Student: The target is the tail terminator from Methylobacteriaceae.

Target sequence: MIRLPSASNDVVWIDLFPGVRVRVRPHTVAAIIVARADAGKVFRADEANADPQTGAKATSAMVRSLARFAIIEWEGVGGEDDLPAEVTLDGIDALMSVWPAYDGFERLYVGPALSGEAEKNG

Starting minibinder: SEEERKQLKLRLELLQRVKKRIEKEKPEPKELDKIAEEEFEKIKKKNNPPEDSSFVAKAKQLILIAKILGMDEEGTRIFLVYLKNQIRFVKKQL

Computed backbone of the complex, before any changes:
Amino acid sequence: MIRLPSASNDVVWIDLFPGVRVRVRPHTVAAIIVARADAGKVFRADEANADPQTGAKATSAMVRSLARFAIIEWEGVGGEDDLPAEVTLDGIDALMSVWPAYDGFERLYVGPALSGEAEKNG
Amino acid sequence: SEEERKQLKLRLELLQRVKKRIEKEKPEPKELDKIAEEEFEKIKKKNNPPEDSSFVAKAKQLILIAKILGMDEEGTRIFLVYLKNQIRFVKKQL
Repeated sequence: MIRLPSASNDVVWIDLFPGVRVRVRPHTVAAIIVARADAGKVFRADEANADPQTGAKATSAMVRSLARFAIIEWEGVGGEDDLPAEVTLDGIDALMSVWPAYDGFERLYVGPALSGEAEKNG
Repeated sequence: SEEERKQLKLRLELLQRVKKRIEKEKPEPKELDKIAEEEFEKIKKKNNPPEDSSFVAKAKQLILIAKILGMDEEGTRIFLVYLKNQIRFVKKQL
């Protein structure tokens, strides 16, 4: 018997590192499939040449794919003025280039999404 | 250093065990991460490496890569190629 998930699908805040947090929507099966496909492209592009950094590049592609899907608001991310930066795809990619933000997102969002806990029922 | 060499040897063992097991058992793609995790746990129990060691970090990365590629048979083939190349790279460092 499959039990339909409760409608508690609220977006939540996660703290990436001190002073920076993002509001994320819950992952979906579709988002995970897309993220895996993005990582797969990296592996396929290097299949014959065996780049030693391919694993890290593929992992980064998946993390960034999920960040672009999930992040809808943020705090502590701003431009040169005092106004917060708008959440855009380019902005999300820029945030993921900041190592503590990348590391926080990978640990707090991506890891759990891939652990199989939320994906147990197909 | 001597500690770094120990970590590389553990990583080599993990890579080789996972590759051999996949080749022998021909698992469903969705089982690749479980195989990697099981072999990691065996080595971890025997050797008790520090949780902040390069071996533990690389093992967690390998499990993640197994999850990424464990979508279909093509992903399994690519994972085996990845394992072969990582084994080669680690041996060069030793």

Tutor: All the structures and binding effects here are computed rather than measured, so they may be mistaken.

Student: What does I78D do, in the binder's helix 4?

Tutor: It is predicted to weaken binding. I78 rests against the target's F43 and R44. Aspartate forms a salt bridge with R44 but gives up the F43 contact, and the binder also loses its R77 salt bridge to target E47 and its K67 contact with target L114. The new charge pair apparently cannot repay those losses.

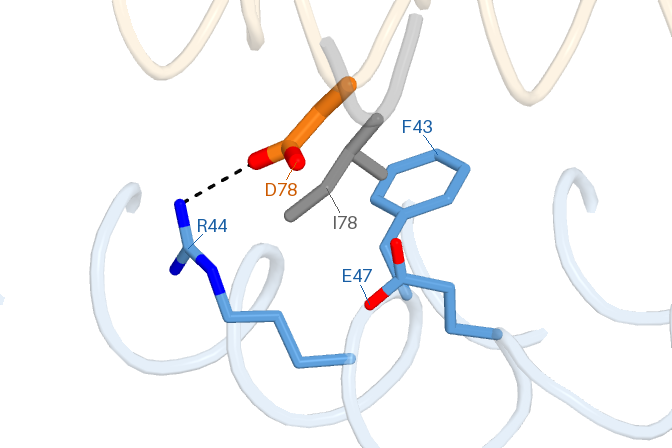
I78D beside target F43, R44 and E47, with the old side chain in gray, the new one in orange and target residues in blue. These views use one predicted model apiece and draw its polar contacts as dashes; the text follows the consensus of the predictions, so the two can differ.

Student: What about E74I + R77Q, on the same helix?

Tutor: Predicted binding weakens. In the starting design, binder E74 pairs with target R44, though it also lies near the like-charged E47, and binder R77 pairs with E47. Both charges go together, and the model gives no reliable placement for this design, so neither loss can be singled out.

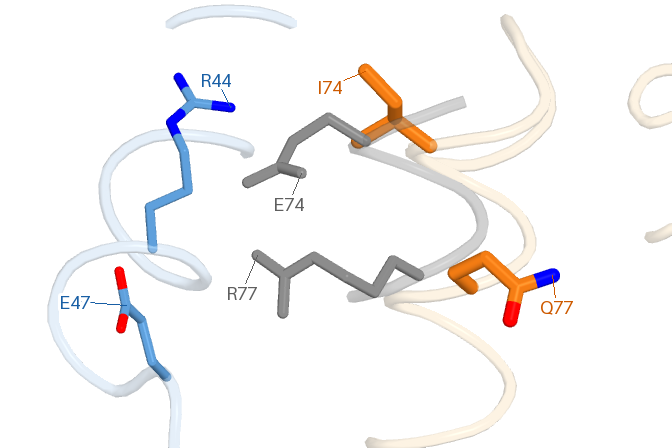
E74I + R77Q with target R44 and E47.

Student: And L69Y + R77N?

Tutor: That pair is predicted to weaken binding greatly. L69, in binder helix 3, lies against target F43. Tyrosine may be too bulky there, while asparagine cannot keep R77's salt bridge to E47. The new arrangement is too uncertain to test either idea.

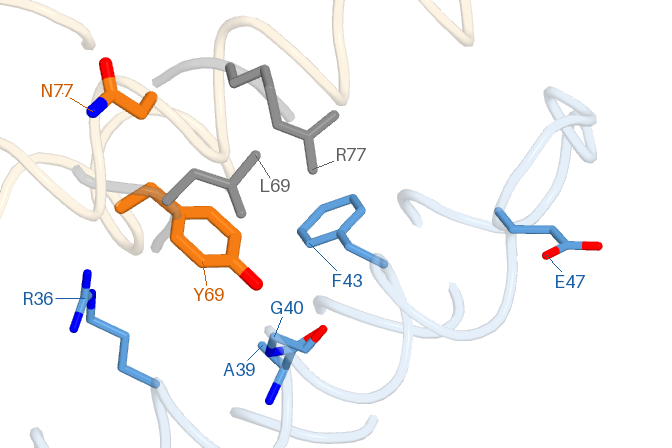
L69Y + R77N with target R36, A39, G40, F43 and E47.

Student: How does I68S fare, in helix 3?

Tutor: This substitution alone is predicted to weaken binding sharply. Binder I68 fits against the target's A39, T59 and M62, a largely nonpolar patch. No dependable complex emerges with serine, which is probably too small and polar to cover that surface.

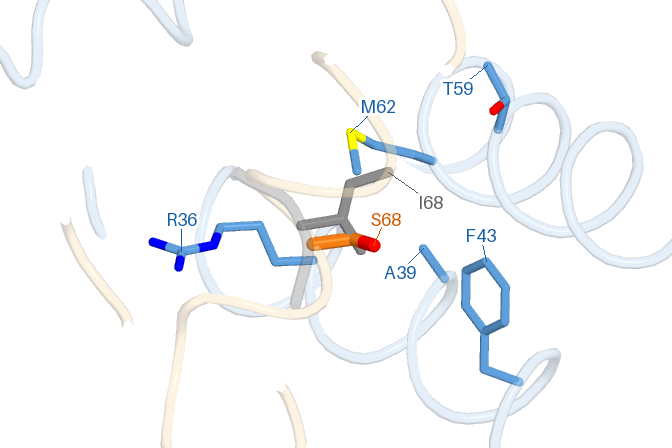
I68S with target R36, A39, F43, T59 and M62.

Student: What happens with E74Q + R77H?

Tutor: Weaker binding is predicted. Glutamine and histidine can make hydrogen bonds, but they are poor stand-ins for the charges that pair with target R44 and E47. The binder's position is again unresolved, so that explanation remains an inference.

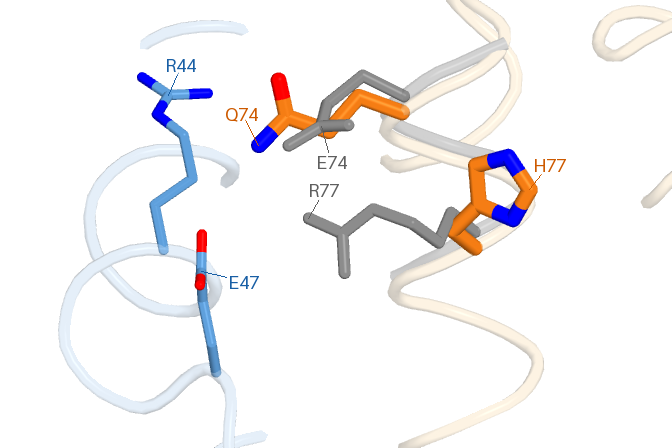
E74Q + R77H with target R44 and E47.

Student: Further along helix 4, what about Q86R?

Tutor: It is predicted to weaken binding. Binder Q86 only grazes P52 in a target loop. Arginine reaches a hydrogen bond with target N49, but binder I78 loses contact with R44, and binder Y82 with G55. The polar gain seems to cost packing elsewhere.

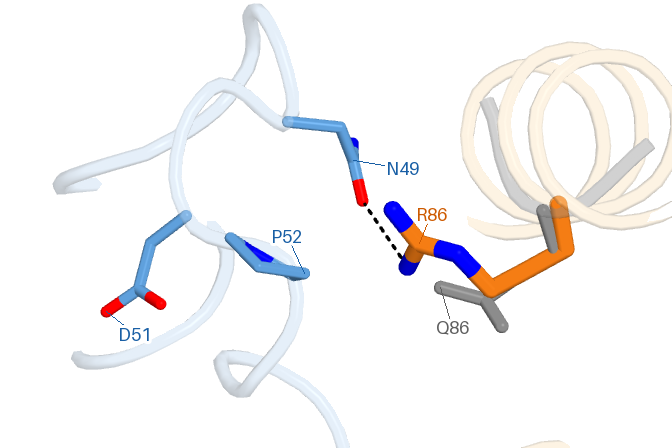
Q86R with target N49, D51 and P52.

Student: What comes of Q61H + Y82H?

Tutor: Together they are predicted to strengthen binding, and this design becomes the current lead. In helix 3, Q61 only brushes target G55, A56 and T59, whereas histidine settles against G55 and hydrogen-bonds to T59. In helix 4, H82 keeps tyrosine's contact with target F43 but not with G55, and binder K67 loses L114. A flat ring with polar nitrogens plausibly suits the exposed surface at glycine and the nearby threonine hydroxyl, though the credit belongs to the pair.

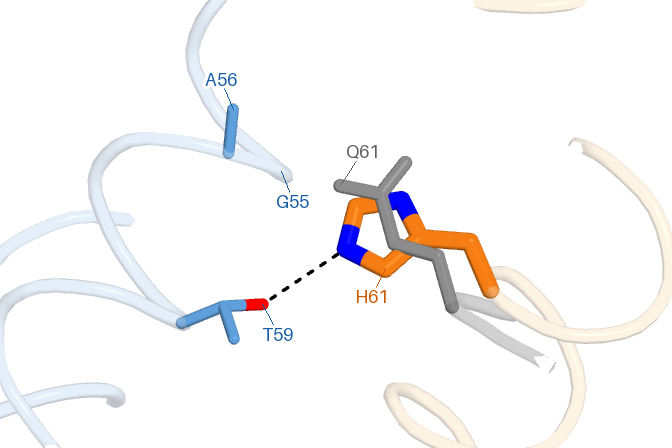
Q61H with target G55, A56 and T59.

Student: Building on that, what does E74D do?

Tutor: It is predicted to weaken binding. In the current lead, E74 sits near target E47 without its earlier salt bridge. The shorter aspartate pairs with target R44, as does binder D72. Those look like gains, so the contacts do not explain the outcome.

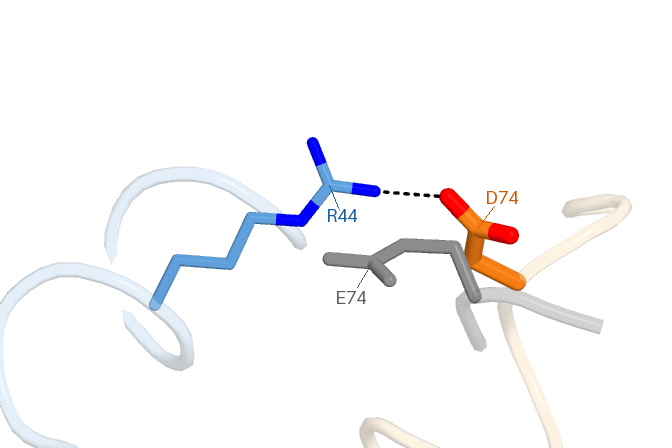
E74D with target R44.

Student: And E51D + E74D?

Tutor: This design also falls behind the current lead in predicted binding. Binder position 51 is in a loop and makes no lasting target contact either way. D74 now only skims target R44, which pairs with binder D72 and comes close to binder R77. That repulsion might offset a new hydrogen bond from binder Q86 to the backbone of target P52.

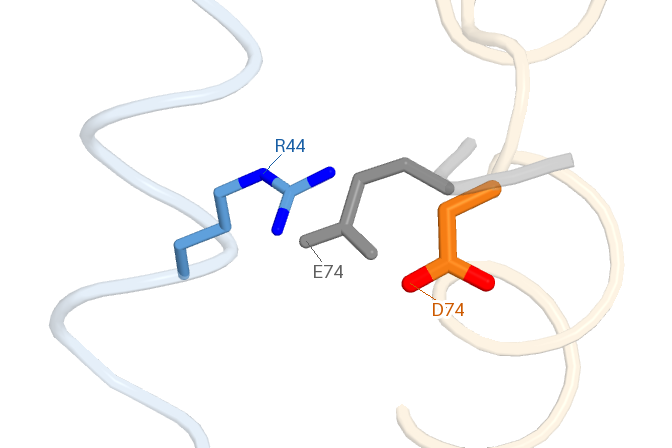
E74D with target R44.

Student: What about K46E, in helix 2?

Tutor: Predicted binding is essentially unchanged, and the current lead stays. Neither side chain holds a contact with the target, which probably explains why reversing the charge matters so little. Elsewhere, binder N85 shifts from target A50 to N49, and binder F89 loses A50.

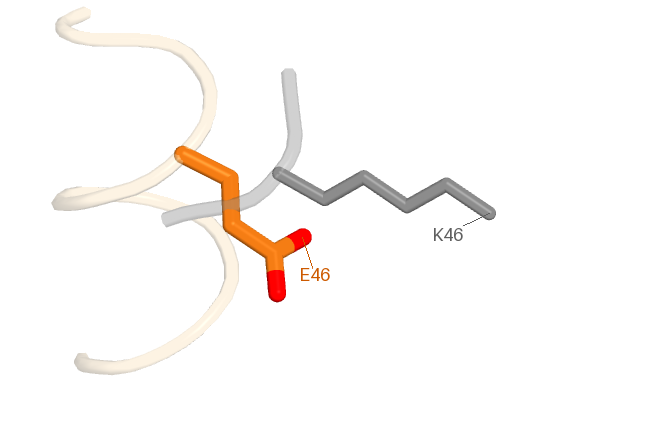
K46E, with no target residue near enough to be drawn.

Student: How about G70R, in the loop after helix 3?

Tutor: It is predicted to strengthen binding and joins the current lead. Glycine makes no steady contact, while arginine reaches a salt bridge with target E119, at the price of approaching the positive R36. Binder K67 regains target L114, and binder I78 loses R44. The added reach appears to outweigh the repulsion.

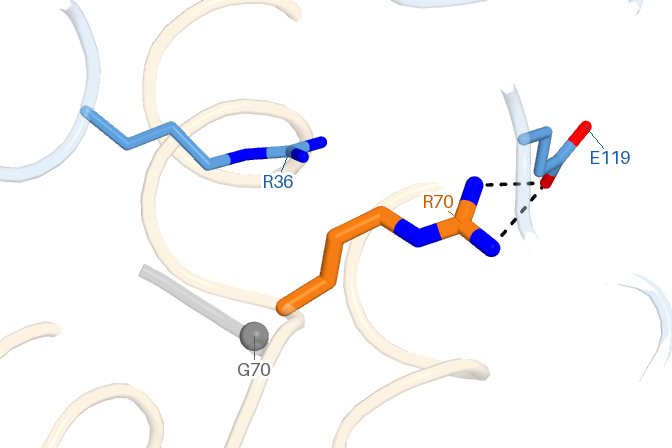
G70R with target R36 and E119.

Student: What does E74D do with R70 present?

Tutor: Once more it is predicted to weaken binding. E74 has only a faint contact with target R44, while D74 and D72 both form salt bridges to it. Binder I68 gains A39, I78 regains R44, and R70 moves away from R36. None of this accounts for the decline, a reminder that extra salt bridges need not make a better design.

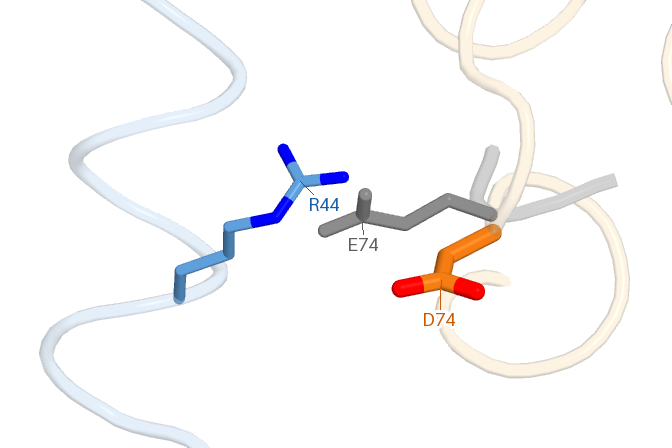
E74D with target R44.

Student: And Q86M + F89Y, in helix 4?

Tutor: Stronger binding is predicted, so both are carried into the current lead. Methionine lies against target P52, which glutamine hardly reaches. Y89 keeps phenylalanine's P52 contact but not the one with D51. Binder I78 also regains target R44, and binder V81 meets E47. A flexible nonpolar chain and an aromatic ring are natural partners for proline, though their separate contributions are unknown.

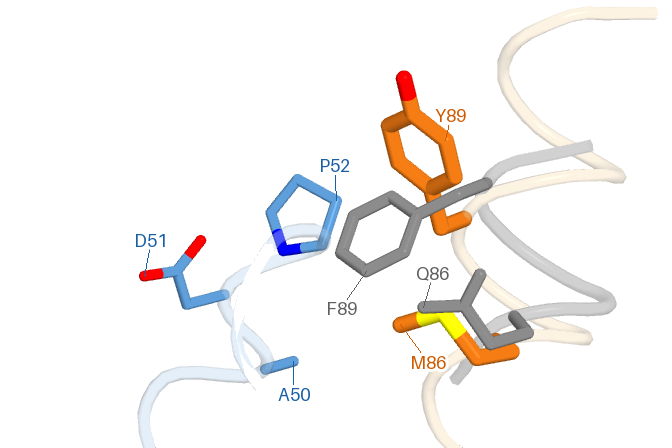
Q86M + F89Y with target A50, D51 and P52.

Student: What is the effect of L69K + R88K?

Tutor: The pair is predicted to weaken binding severely, leaving no trustworthy structure of the complex. Binder L69 covers target F43, while R88, in helix 4, scarcely meets A50. Putting a charge into that nonpolar contact is the likelier cause, but both designs that replace L69 carry a second substitution.

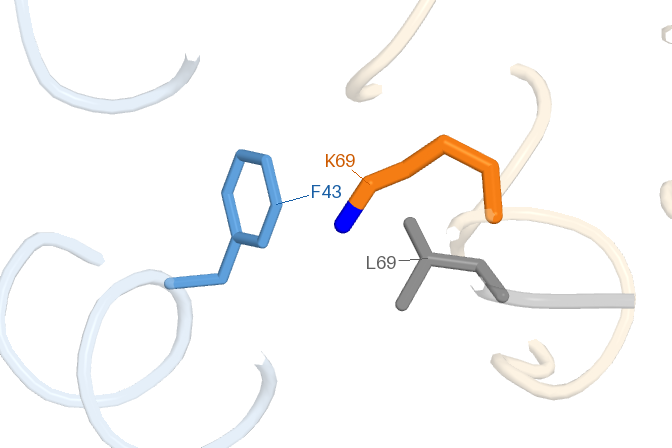
L69K with target F43.

Student: What about R70Q + I78T?

Tutor: Predicted binding is much weaker. In the current lead, R70 hydrogen-bonds to the backbone of target L114, still near R36, and I78 leans on F43 and R44. Glutamine shortens the reach and threonine offers less nonpolar surface. Either could matter, and the model cannot place this binder with confidence.

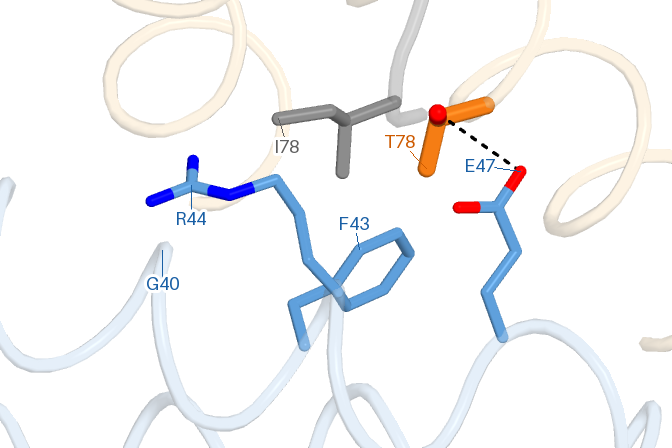
I78T with target G40, F43, R44 and E47.

Student: How does I65T do, in helix 3?

Tutor: It is predicted to weaken binding greatly. Binder I65 spans target F43 and G55. Threonine keeps only F43, and binder H61 loses its contact with A56. Both side chains branch in the same way, so isoleucine's extra length and nonpolar character probably matter.

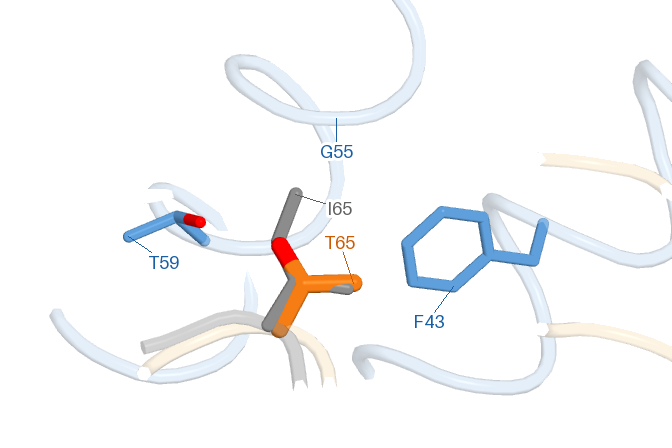
I65T with target F43, G55 and T59.

Student: And I65Y + K67G, both in that helix?

Tutor: A large weakening of binding is predicted. Tyrosine still touches target F43 and G55. Binder K67 makes a backbone hydrogen bond with target R36 and another bond to S115, whereas glycine just brushes R36. The binder shifts: L64 gains M62 and I68 gains A39 and F43, but H61 loses G55, A56 and its T59 hydrogen bond. The larger ring may displace the helix, or glycine may loosen it.

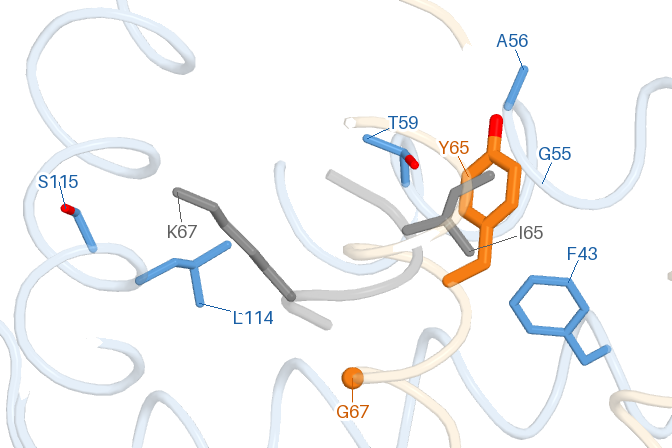
I65Y + K67G with target F43, G55, A56, T59, L114 and S115.

Student: What happens with H61L + M71Y?

Tutor: These substitutions are predicted to weaken binding markedly. Leucine cannot make binder H61's hydrogen bond to target T59, and tyrosine replaces the flexible loop residue M71, which lies along target R36. With no convincing placement, their effects cannot be separated.

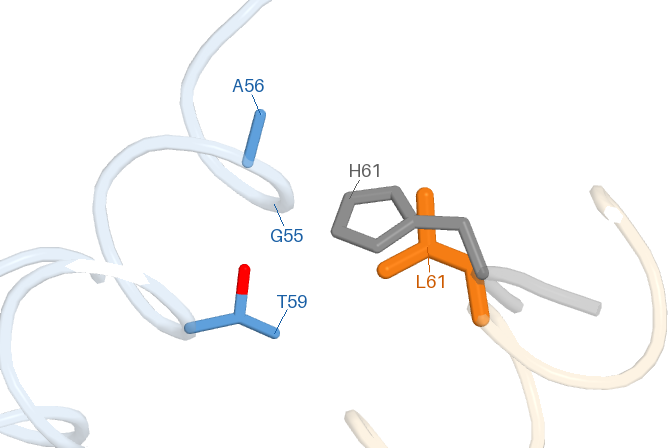
H61L with target G55, A56 and T59.

Student: And H61W + R70T?

Tutor: Again, predicted binding is far weaker, and the complex is uncertain. Tryptophan may be too large for histidine's place against target G55, A56 and T59, while threonine is probably too short to reach the L114 backbone as binder R70 does.

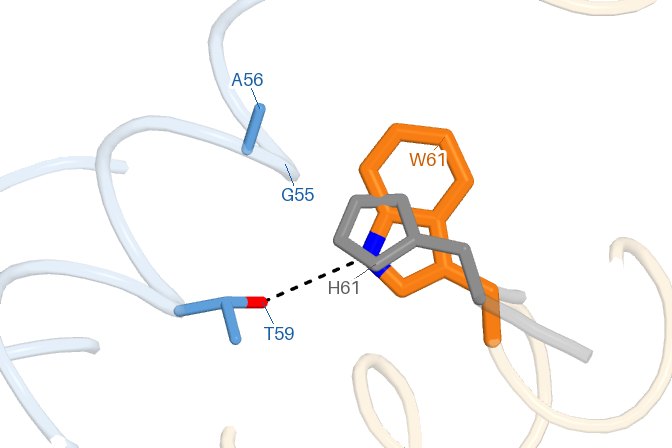
H61W with target G55, A56 and T59.

Student: Which design comes out best overall?

Tutor: The one carrying Q61H + G70R + Y82H + Q86M + F89Y. It is predicted to bind far more strongly than the starting design, with a confidently modelled interface.

Final sequence: SEEERKQLKLRLELLQRVKKRIEKEKPEPKELDKIAEEEFEKIKKKNNPPEDSSFVAKAKHLILIAKILRMDEEGTRIFLVHLKNMIRYVKKQL

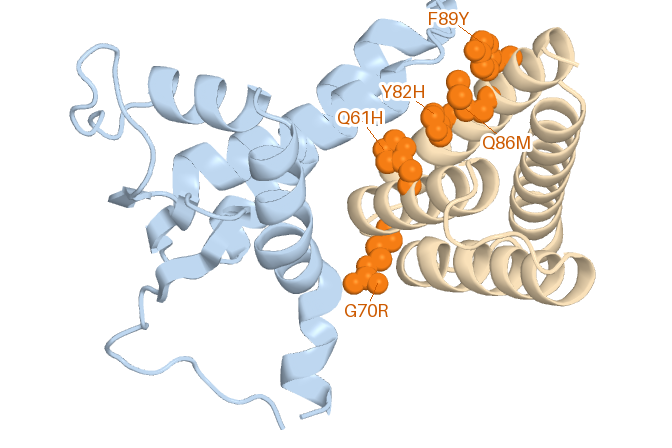
The whole final complex, with the target in pale blue, the binder in pale orange and side chains that differ from the start as orange spheres.

Student: So what does this target want from a binder?

Tutor: The predictions favor a nonpolar core of medium-sized side chains: binder I65, L69 and I78 around target F43, and I68 against T59 and M62. The evidence is clearest at 65, 68 and 78, where single polar substitutions weaken predicted binding.

Around that core, they favor histidine at binder 61 for target T59, together with histidine at 82 by F43, and M86 with Y89 against the target's P52. Long positive side chains suit binder 67, near target S115, 70, near L114 and E119, and 77, opposite E47, although 67 and 77 are never changed alone.

They disfavor small polar or charged residues in the core, aspartate at 74 and arginine at 86, and, less certainly, larger rings at 61, 65 and 69. Above all, the predictions argue against trading close packing for an extra salt bridge or hydrogen bond.